The starting design is a nanobody that sits on a mostly helical face of its target, an anti-sigma factor antagonist from Bacillaceae. All structures and binding outcomes described here are computed, not measured.

Target sequence: MIKTIQEQDGWVKVQLEGDIYFEEASIIREQLIKYAESGCVYFDFDFSNVTSLDSSGLGVLTAIYKRAAEHNGQVKISNPQGPVKEIFEFTKLDGLFRVEEN

Starting nanobody: QVQLQESGGGLVQPGGSLRLSCSASGSSFIILEAGWYRQALGKQRELVANINLLGSTKYIDSVKGRFTISRDNAKNMVYLQMNSLKPEDTAVYFCNALALIYGPDMDMGQYWGQGTQVTVSS

Folding the sequences together gives this model.
Amino acid sequence: MIKTIQEQDGWVKVQLEGDIYFEEASIIREQLIKYAESGCVYFDFDFSNVTSLDSSGLGVLTAIYKRAAEHNGQVKISNPQGPVKEIFEFTKLDGLFRVEEN
Amino acid sequence: QVQLQESGGGLVQPGGSLRLSCSASGSSFIILEAGWYRQALGKQRELVANINLLGSTKYIDSVKGRFTISRDNAKNMVYLQMNSLKPEDTAVYFCNALALIYGPDMDMGQYWGQGTQVTVSS
């Protein structure tokens, strides 16, 4: 679920936590479409506390990525853990998103 | 983009076994989730079993303990092992996959096979 959203240095910084399944993905899409409609094209998702991610969560991330990329923006994924990190590696989305570990 | 092809259906006696296979083909894709659906004559298509990218599975109650879904990601194959078959399992079985398509317009889509007939009759 969304823990925080804030704009900082031209980025929409989204801290997520817990499981990101269908219900969570729907809320995330609804909240972030507002930022995208206001012209934001840089999104930084903090995955430090995300425990699980399914195809609904991936669908939201890819939708935001496509919109950002169409407007010369970027999606960054910070600190994916365990199974979530494996999903990004298996799907090779770490080649499209900027996946960072601190 | 992704084509699914089922195989392994046929005629079997009650109590028998069949193994269905679903081959996925195309360029630059990965299967995120896959499932088997079935449609008996005069009925709506129903989910039978599902498997996600990490191998977690779900089954409808009527097949639990008898059917096993599995996948081989290296070969882009999805399987349904059907044991202890009953006449009520008679149906056309369809493979379904949610796939991520890589490329300039990265996309996610659902794909269906053409179906394979399973008939359980004495």
């Amino acid at each position: 679920m969304i823990k925080t959203i804030q704009e900082q240095d031209g980025w929409v910084k989204v801290q997520l936590e817990g499981d990101i399944y269908f219900e969570e993905a729907s809320i995330i899409r609804e909240q972030l479409i507002k930022y995208a409609e206001s012209g934001c094209v840089y999104f930084d998702f903090d995955f430090s506390n995300v425990t699980s991610l399914d195809s609904s969560g991936l669908g939201v991330l890819t939708a935001i990525y496509k919109r950002a990329a169409e407007h010369n923006g970027q999606v960054k994924i910070s600190n994916p853990q365990g199974p979530v990190k494996e999903i990004f590696e298996f799907t090779k989305l770490d080649g499209l998103f900027r996946v960072e570990e601190n | 983009q992704v084509q699914l092809q089922e195989s392994g259906g046929g005629l079997v006696q009650p109590g028998g076994s069949l193994r269905l296979s679903c081959s996925a083909s195309g360029s630059s894709f990965i299967i995120l989730e896959a499932g088997w659906y079935r449609q008996a004559l005069g009925k709506q298509r129903e989910l039978v079993a599902n498997i996600n990218l990490l191998g977690s599975t779900k089954y409808i109650d009527s097949v639990k303990g008898r059917f096993t879904i599995s996948r081989d990601n290296a070969k882009n194959m999805v399987y349904l092992q059907m044991n202890s078959l009953k006449p009520e399992d008679t149906a056309v079985y369809f493979c379904n996959a949610l796939a991520l398509i890589y490329g300039p317009d990265m996309d996610m889509g659902q794909y269906w096979g053409q179906g394979t007939q399973v008939t359980v009759s004495s």

Numbering runs sequentially along each chain, not by an antibody scheme, and residues belong to the nanobody unless marked as the target's. In CDR1, L32 rests on target L58 and E33 hydrogen-bonds to target S55. In CDR2, L53 and L54 both lie against target I87 and F90. In CDR3, L100 meets target L93, while Y102 lies along target T91 and K92 and hydrogen-bonds to that threonine's backbone. Further along the loop, M106 covers target T62, Y65, L93 and L96, and M108 sits over target G59.

The first design combines L53R, L100F and Y102W, and is predicted to bind much more weakly than the start. It has no reliable pose, so explanations rest on the old contacts. Arginine brings a charge to the nonpolar patch at target I87 and F90, phenylalanine adds bulk beside target L93, and tryptophan lacks the hydroxyl that bonded to target T91. Any of these could be responsible, and the start remains the current lead.

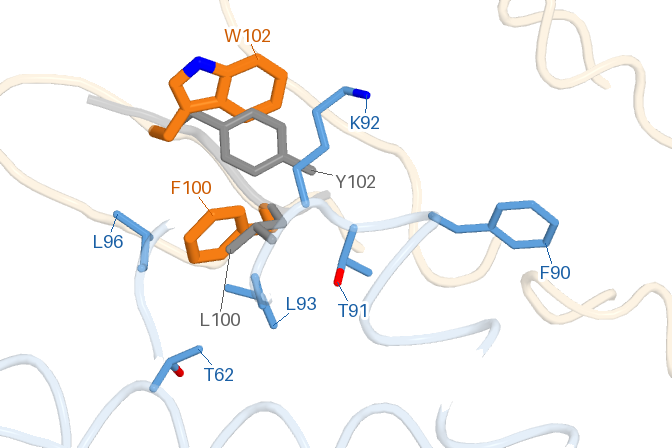
Y102W and L100F laid onto the earlier pose near target F90, T91, K92 and L93, with old side chains gray, new ones orange and target residues blue. In every panel, a dashed line is a polar contact in that particular model; the description keeps to bonds found in a majority of the models.

With M108Q alone, computed binding goes up sharply. Methionine lay over target G59, whereas glutamine rests against target S55 and hydrogen-bonds to its backbone. An amide seems to suit this spot because it can satisfy a backbone polar group, and the gain comes even though E33 loses its own contact with that serine. This design becomes the current lead.

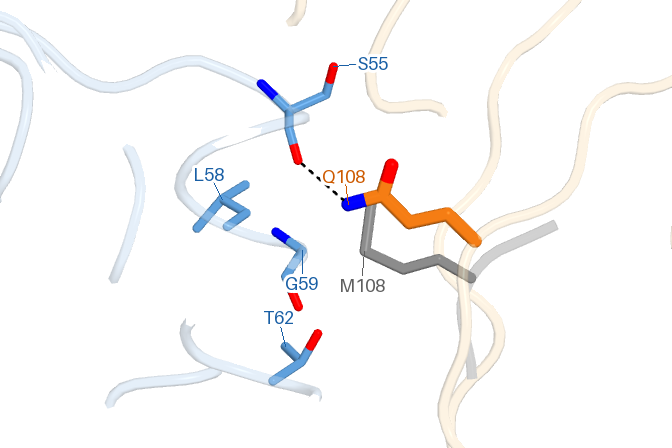
M108Q beside target S55, L58, G59 and T62.

Adding L32F, L53F and D105I gives a far poorer predicted binder, with no dependable placement on the target. L32 only grazed target S55, L58 and T91, L53 lay against target I87 and F90, and D105 hardly reached target K66. The two rings may be too bulky for the space the leucines occupied, but their effect cannot be separated from that of losing the aspartate.

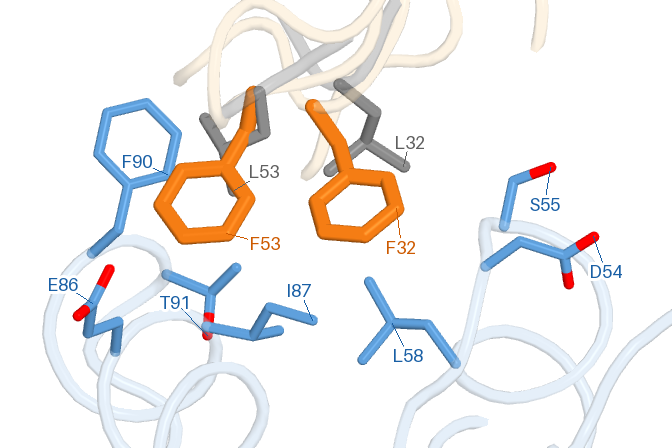
L32F and L53F with target S55, L58, I87, F90 and T91.

Predicted affinity is much lower with L53T and M106D, and the complex does not settle into a trustworthy pose. In the current lead, M106 covers target T62, Y65 and L96, and its backbone bonds to target K66. Burying an aspartate on that largely nonpolar surface is probably costly. Threonine at 53 also offers target I87 and F90 less hydrocarbon than leucine does.

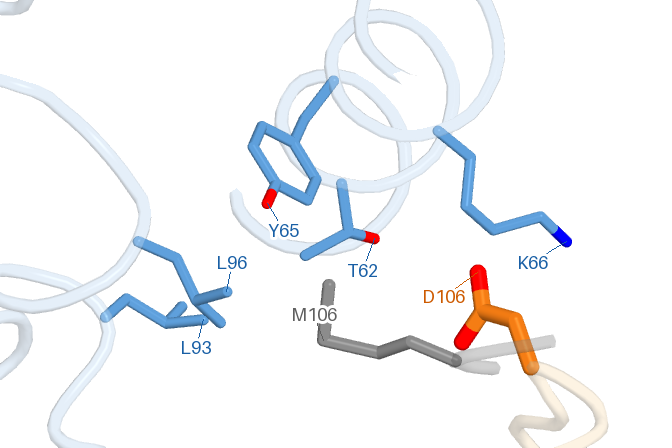
M106D laid onto the earlier pose, among target T62, Y65, K66, L93 and L96.

The next design carries M106L and Q108M, and the modelled interaction gets weaker. L106 keeps the contacts with target T62, Y65 and L96 and adds target L93, but loses the backbone bond to target K66. Methionine, back at 108, touches target L58 and G59 in place of bonding to target S55. A restored bond from E33 to that serine and a salt bridge from D107 to target K66 do not compensate. Given the result of M108Q alone, losing the glutamine is the likelier cause.

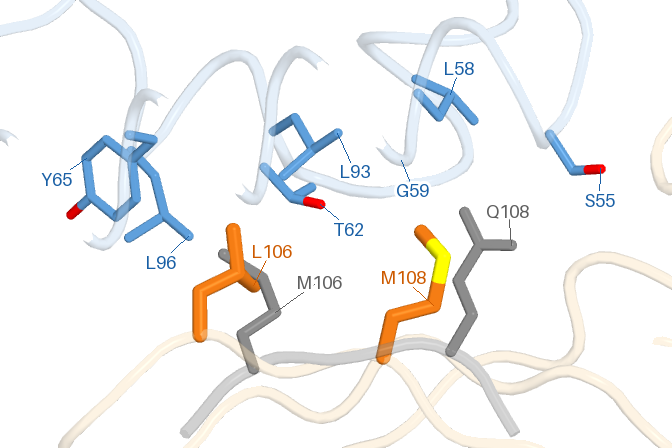
M106L and Q108M with target S55, L58, G59, T62, Y65, L93 and L96.

I30V together with L53I makes a better predicted binder. V30 keeps the contact with target F90 and also reaches target T91, while I53 lies on target I87 and F90 as leucine did. Both mutations preserve nonpolar character while adjusting shape, which may improve the fit around the target's phenylalanine. Neither is tested alone, and both join Q108 in the current lead.

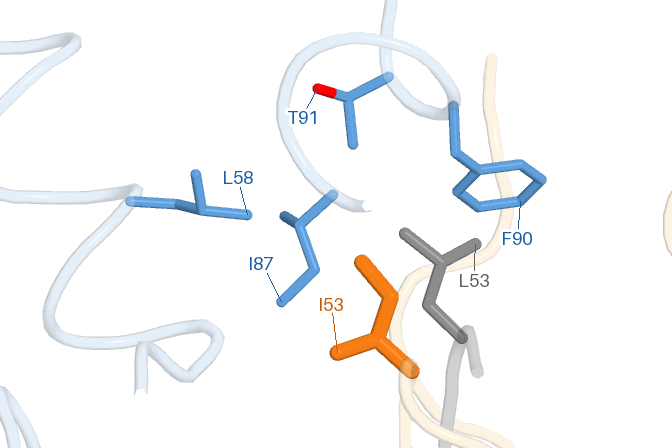
L53I against target L58, I87, F90 and T91.

I31Q lowers predicted affinity. Isoleucine and glutamine alike only brush target F90, so the contacts do not explain the loss. An effect on the shape of CDR1 is possible, and the current lead keeps I31.

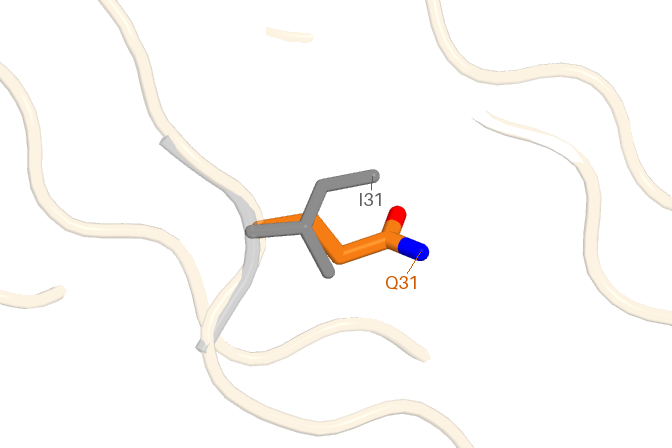
I31Q, with no target residue near enough to be drawn.

With L32T and L54V, computed binding falls steeply and no convincing pose emerges. L32 made only glancing contact with target S55, L58 and T91, while L54 rested on target P83 and I87. Both replacements are shorter and branch next to the backbone. Valine may fail to reach the leucine's partners, and threonine brings a hydroxyl near target L58, though the share of each is unknown.

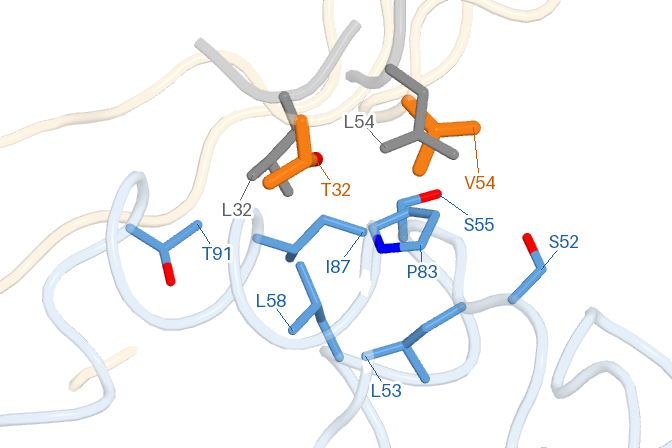
L54V and L32T with target S55, L58, P83, I87 and T91.

A design with Y102G, P104V and Q108V is predicted to bind far more weakly. Its placement is uncertain, but it removes the side chains that bonded to the target's backbone, Y102 at target T91 and Q108 at target S55. P104 scarcely met target K66, yet replacing a proline while introducing a glycine could also loosen CDR3.

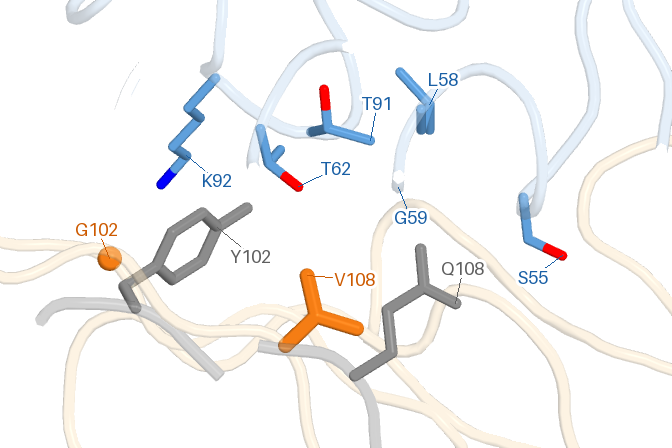
Q108V and Y102G with target S55, L58, G59, T62, T91 and K92.

Y102S on its own weakens the modelled interaction. Tyrosine lay against target T91 and bonded to its backbone, whereas serine hardly reaches it. Serine has a hydroxyl too, so the length and surface of the ring appear to matter. Contacts shift elsewhere as well: L54 leaves target P83 and I87 for target Y21, I53 picks up target D54, and L32 settles against target S55. The tyrosine stays.

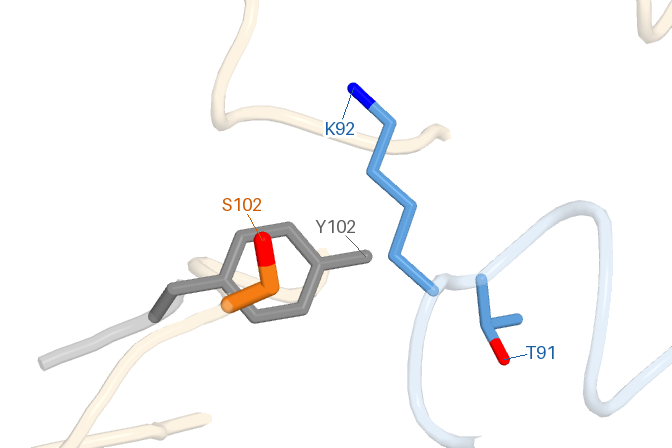
Y102S beside target T91 and K92.

The combination of N52S, L98M and M106I is predicted to bind more tightly. Position 52 has no lasting target contact before or after. M98 rests against target S55, which leucine only grazed. I106 retains target T62, K66 and L96, including the backbone bond to the lysine, but gives up target Y65. Elsewhere, L32 closes onto target S55 and L58, V30 loses target T91, and E33 comes near the like charge of target D54. Closer packing around the target's serine may explain the gain, although no mutation is isolated. All three pass into the current lead.

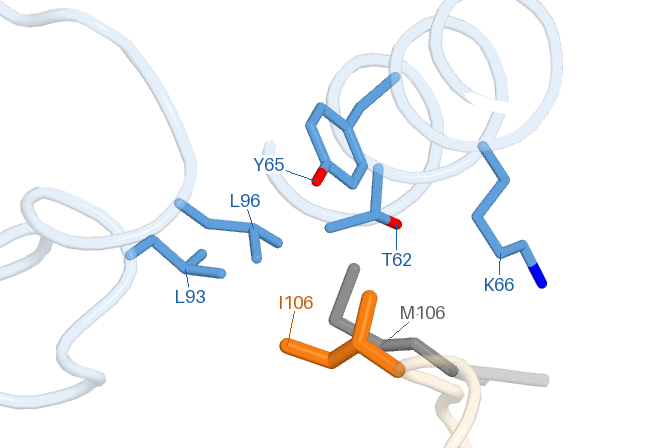
M106I among target T62, Y65, K66, L93 and L96.

I53F with L54I sends computed binding far down. Position 53 keeps target I87 and F90 but trades target D54 for target E86. At 54, leucine spanned target P83, E86 and I87, and isoleucine touches only the last of these. Both new residues are hydrophobic, so the trouble is probably shape: the ring may crowd the patch, or the altered branching at 54 may cost reach.

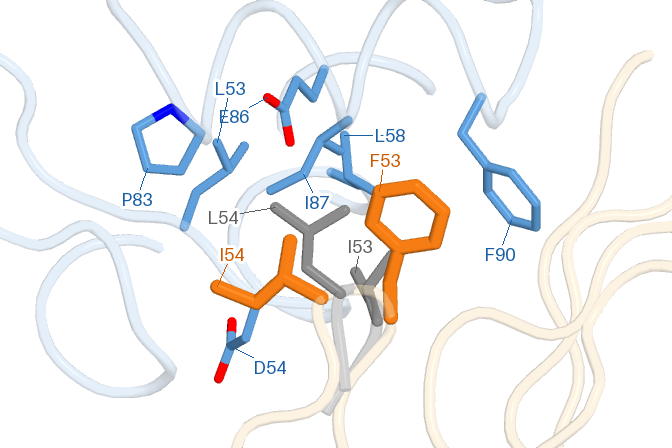
I53F and L54I with target D54, P83, E86, I87 and F90.

Pairing I31W with Q108V yields a much poorer predicted binder that cannot be placed with confidence. Valine cannot make the glutamine's hydrogen bond to the backbone of target S55, a loss that fits the earlier results at 108. Tryptophan may contribute too, since it puts a large ring where I31 only skimmed target F90.

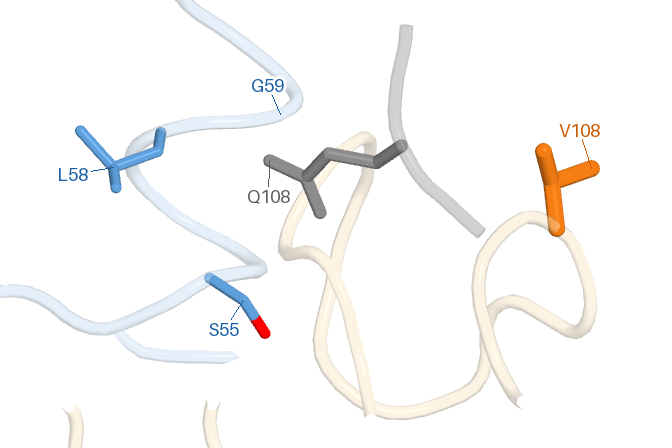
Q108V laid onto the earlier pose, near target S55, L58 and G59.

G109E leaves predicted affinity about the same. Neither glycine nor glutamate holds a steady contact with the target. Elsewhere, D105 gains a salt bridge to target K66 and L100 loses contact with target T91, changes that may be minor or may offset each other. The mutation is not carried forward.

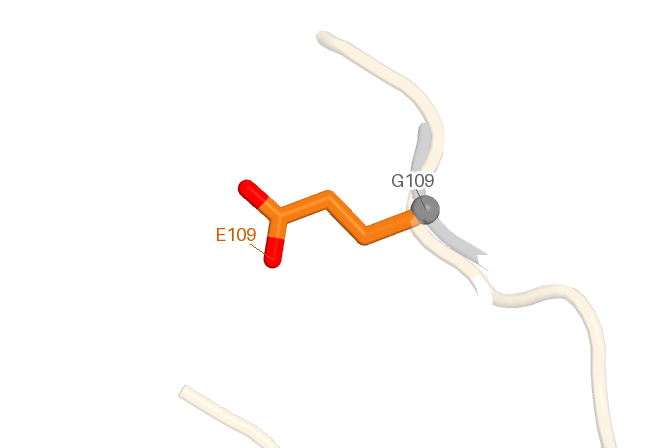
G109E, with no target residue close enough to appear.

The modelled interaction gets much weaker with L54K, M98I and Y102F. K54 hydrogen-bonds to target S52 and still touches target I87, but leaves target P83 and E86. I98 hardly reaches target S55. F102, lacking the hydroxyl, loses the bond to target T91 and lies against target L96. In addition, I106 gains target Y65 but loses its backbone bond to target K66, and Q108 no longer packs against target S55. The losses are spread too widely to assign to one mutation.

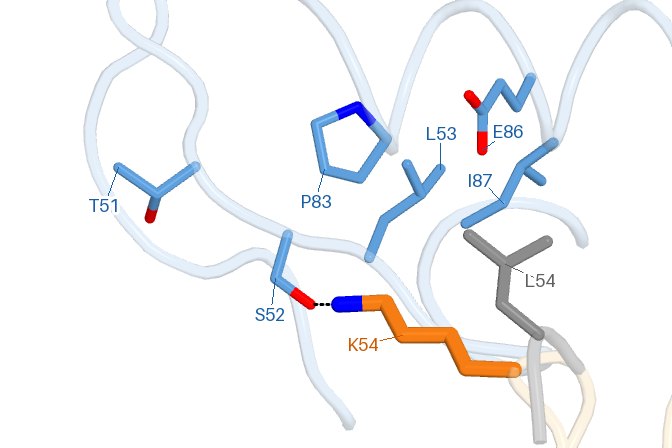
L54K with target S52, P83, E86 and I87.

For E33R with I53T, predicted affinity is far lower and the pose is unresolved. In the current lead, E33 sits near target D54, so a positive charge might look attractive. However, the glutamate also hydrogen-bonds to both the side chain and the backbone of target S55, an arrangement arginine is unlikely to reproduce. Threonine meanwhile puts a smaller, more polar group where I53 met target D54, I87 and F90, so the charge reversal cannot be judged separately.

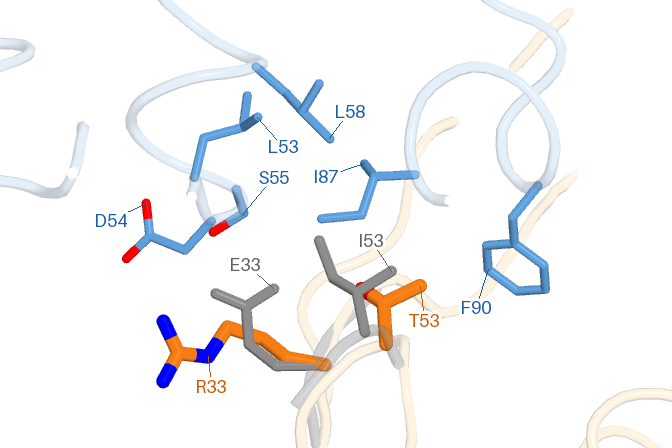
I53T and E33R laid onto the earlier pose, near target D54, S55, L58, I87 and F90.

Computed binding is essentially unchanged by I106F and D107G. F106 keeps target T62 and L96 and the backbone bond to target K66, and exchanges packing on that lysine for target Y65 and L93. D107 only brushed the lysine, and glycine makes no lasting contact. The ring's wider coverage may be offset by lost packing of L100 on target T91 and of Q108 on target S55. Neither mutation is kept.

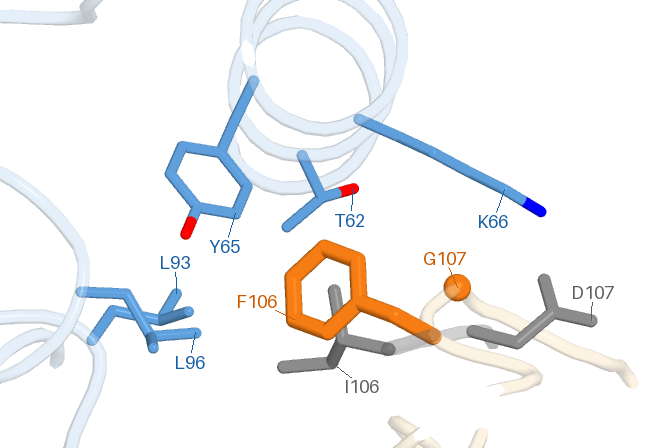
I106F and D107G with target T62, Y65, K66, L93 and L96.

The best design overall carries I30V, N52S, L53I, L98M, M106I and M108Q. It is predicted to bind much more tightly than the start, and its interface is modelled with confidence.

Final nanobody: QVQLQESGGGLVQPGGSLRLSCSASGSSFVILEAGWYRQALGKQRELVANISILGSTKYIDSVKGRFTISRDNAKNMVYLQMNSLKPEDTAVYFCNAMALIYGPDIDQGQYWGQGTQVTVSS

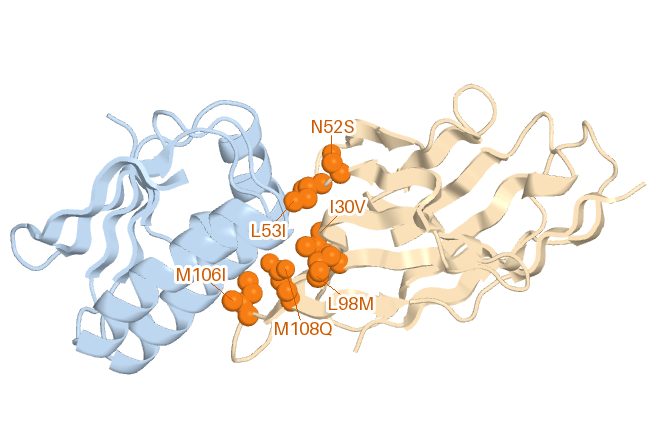
The whole final complex, with the target pale blue, the nanobody pale orange and the side chains that differ from the start as orange spheres.

Against this target, the predictions favor well-fitted nonpolar side chains flanked by hydrogen bonds to the target's backbone. The clearest evidence, from single mutations, supports glutamine at 108 for target S55 and tyrosine at 102 for target T91. Isoleucine is also preferred to glutamine at 31, despite making little contact. L32, E33 and M98 complete the surroundings of target S55, with the glutamate adding hydrogen bonds.

The patch at target P83, I87 and F90 appears best served by aliphatic residues, V30, I53 and L54, with framework N73 also touching the phenylalanine and L100 covering target T91 and L93 nearby. Position 106, facing target T62 and L96, seems more forgiving and accommodates methionine, isoleucine or phenylalanine, each with a backbone bond to target K66.

The predictions argue against giving up the hydrogen-bonding side chains at 102 and 108. On the less direct evidence of combined mutations, they also disfavor charged, polar or aromatic residues at 53, replacing the leucines at 32 and 54, and aspartate at 106. New salt bridges to target K66 appear in designs with no gain in predicted affinity, so shape and backbone hydrogen bonding look like the better priorities.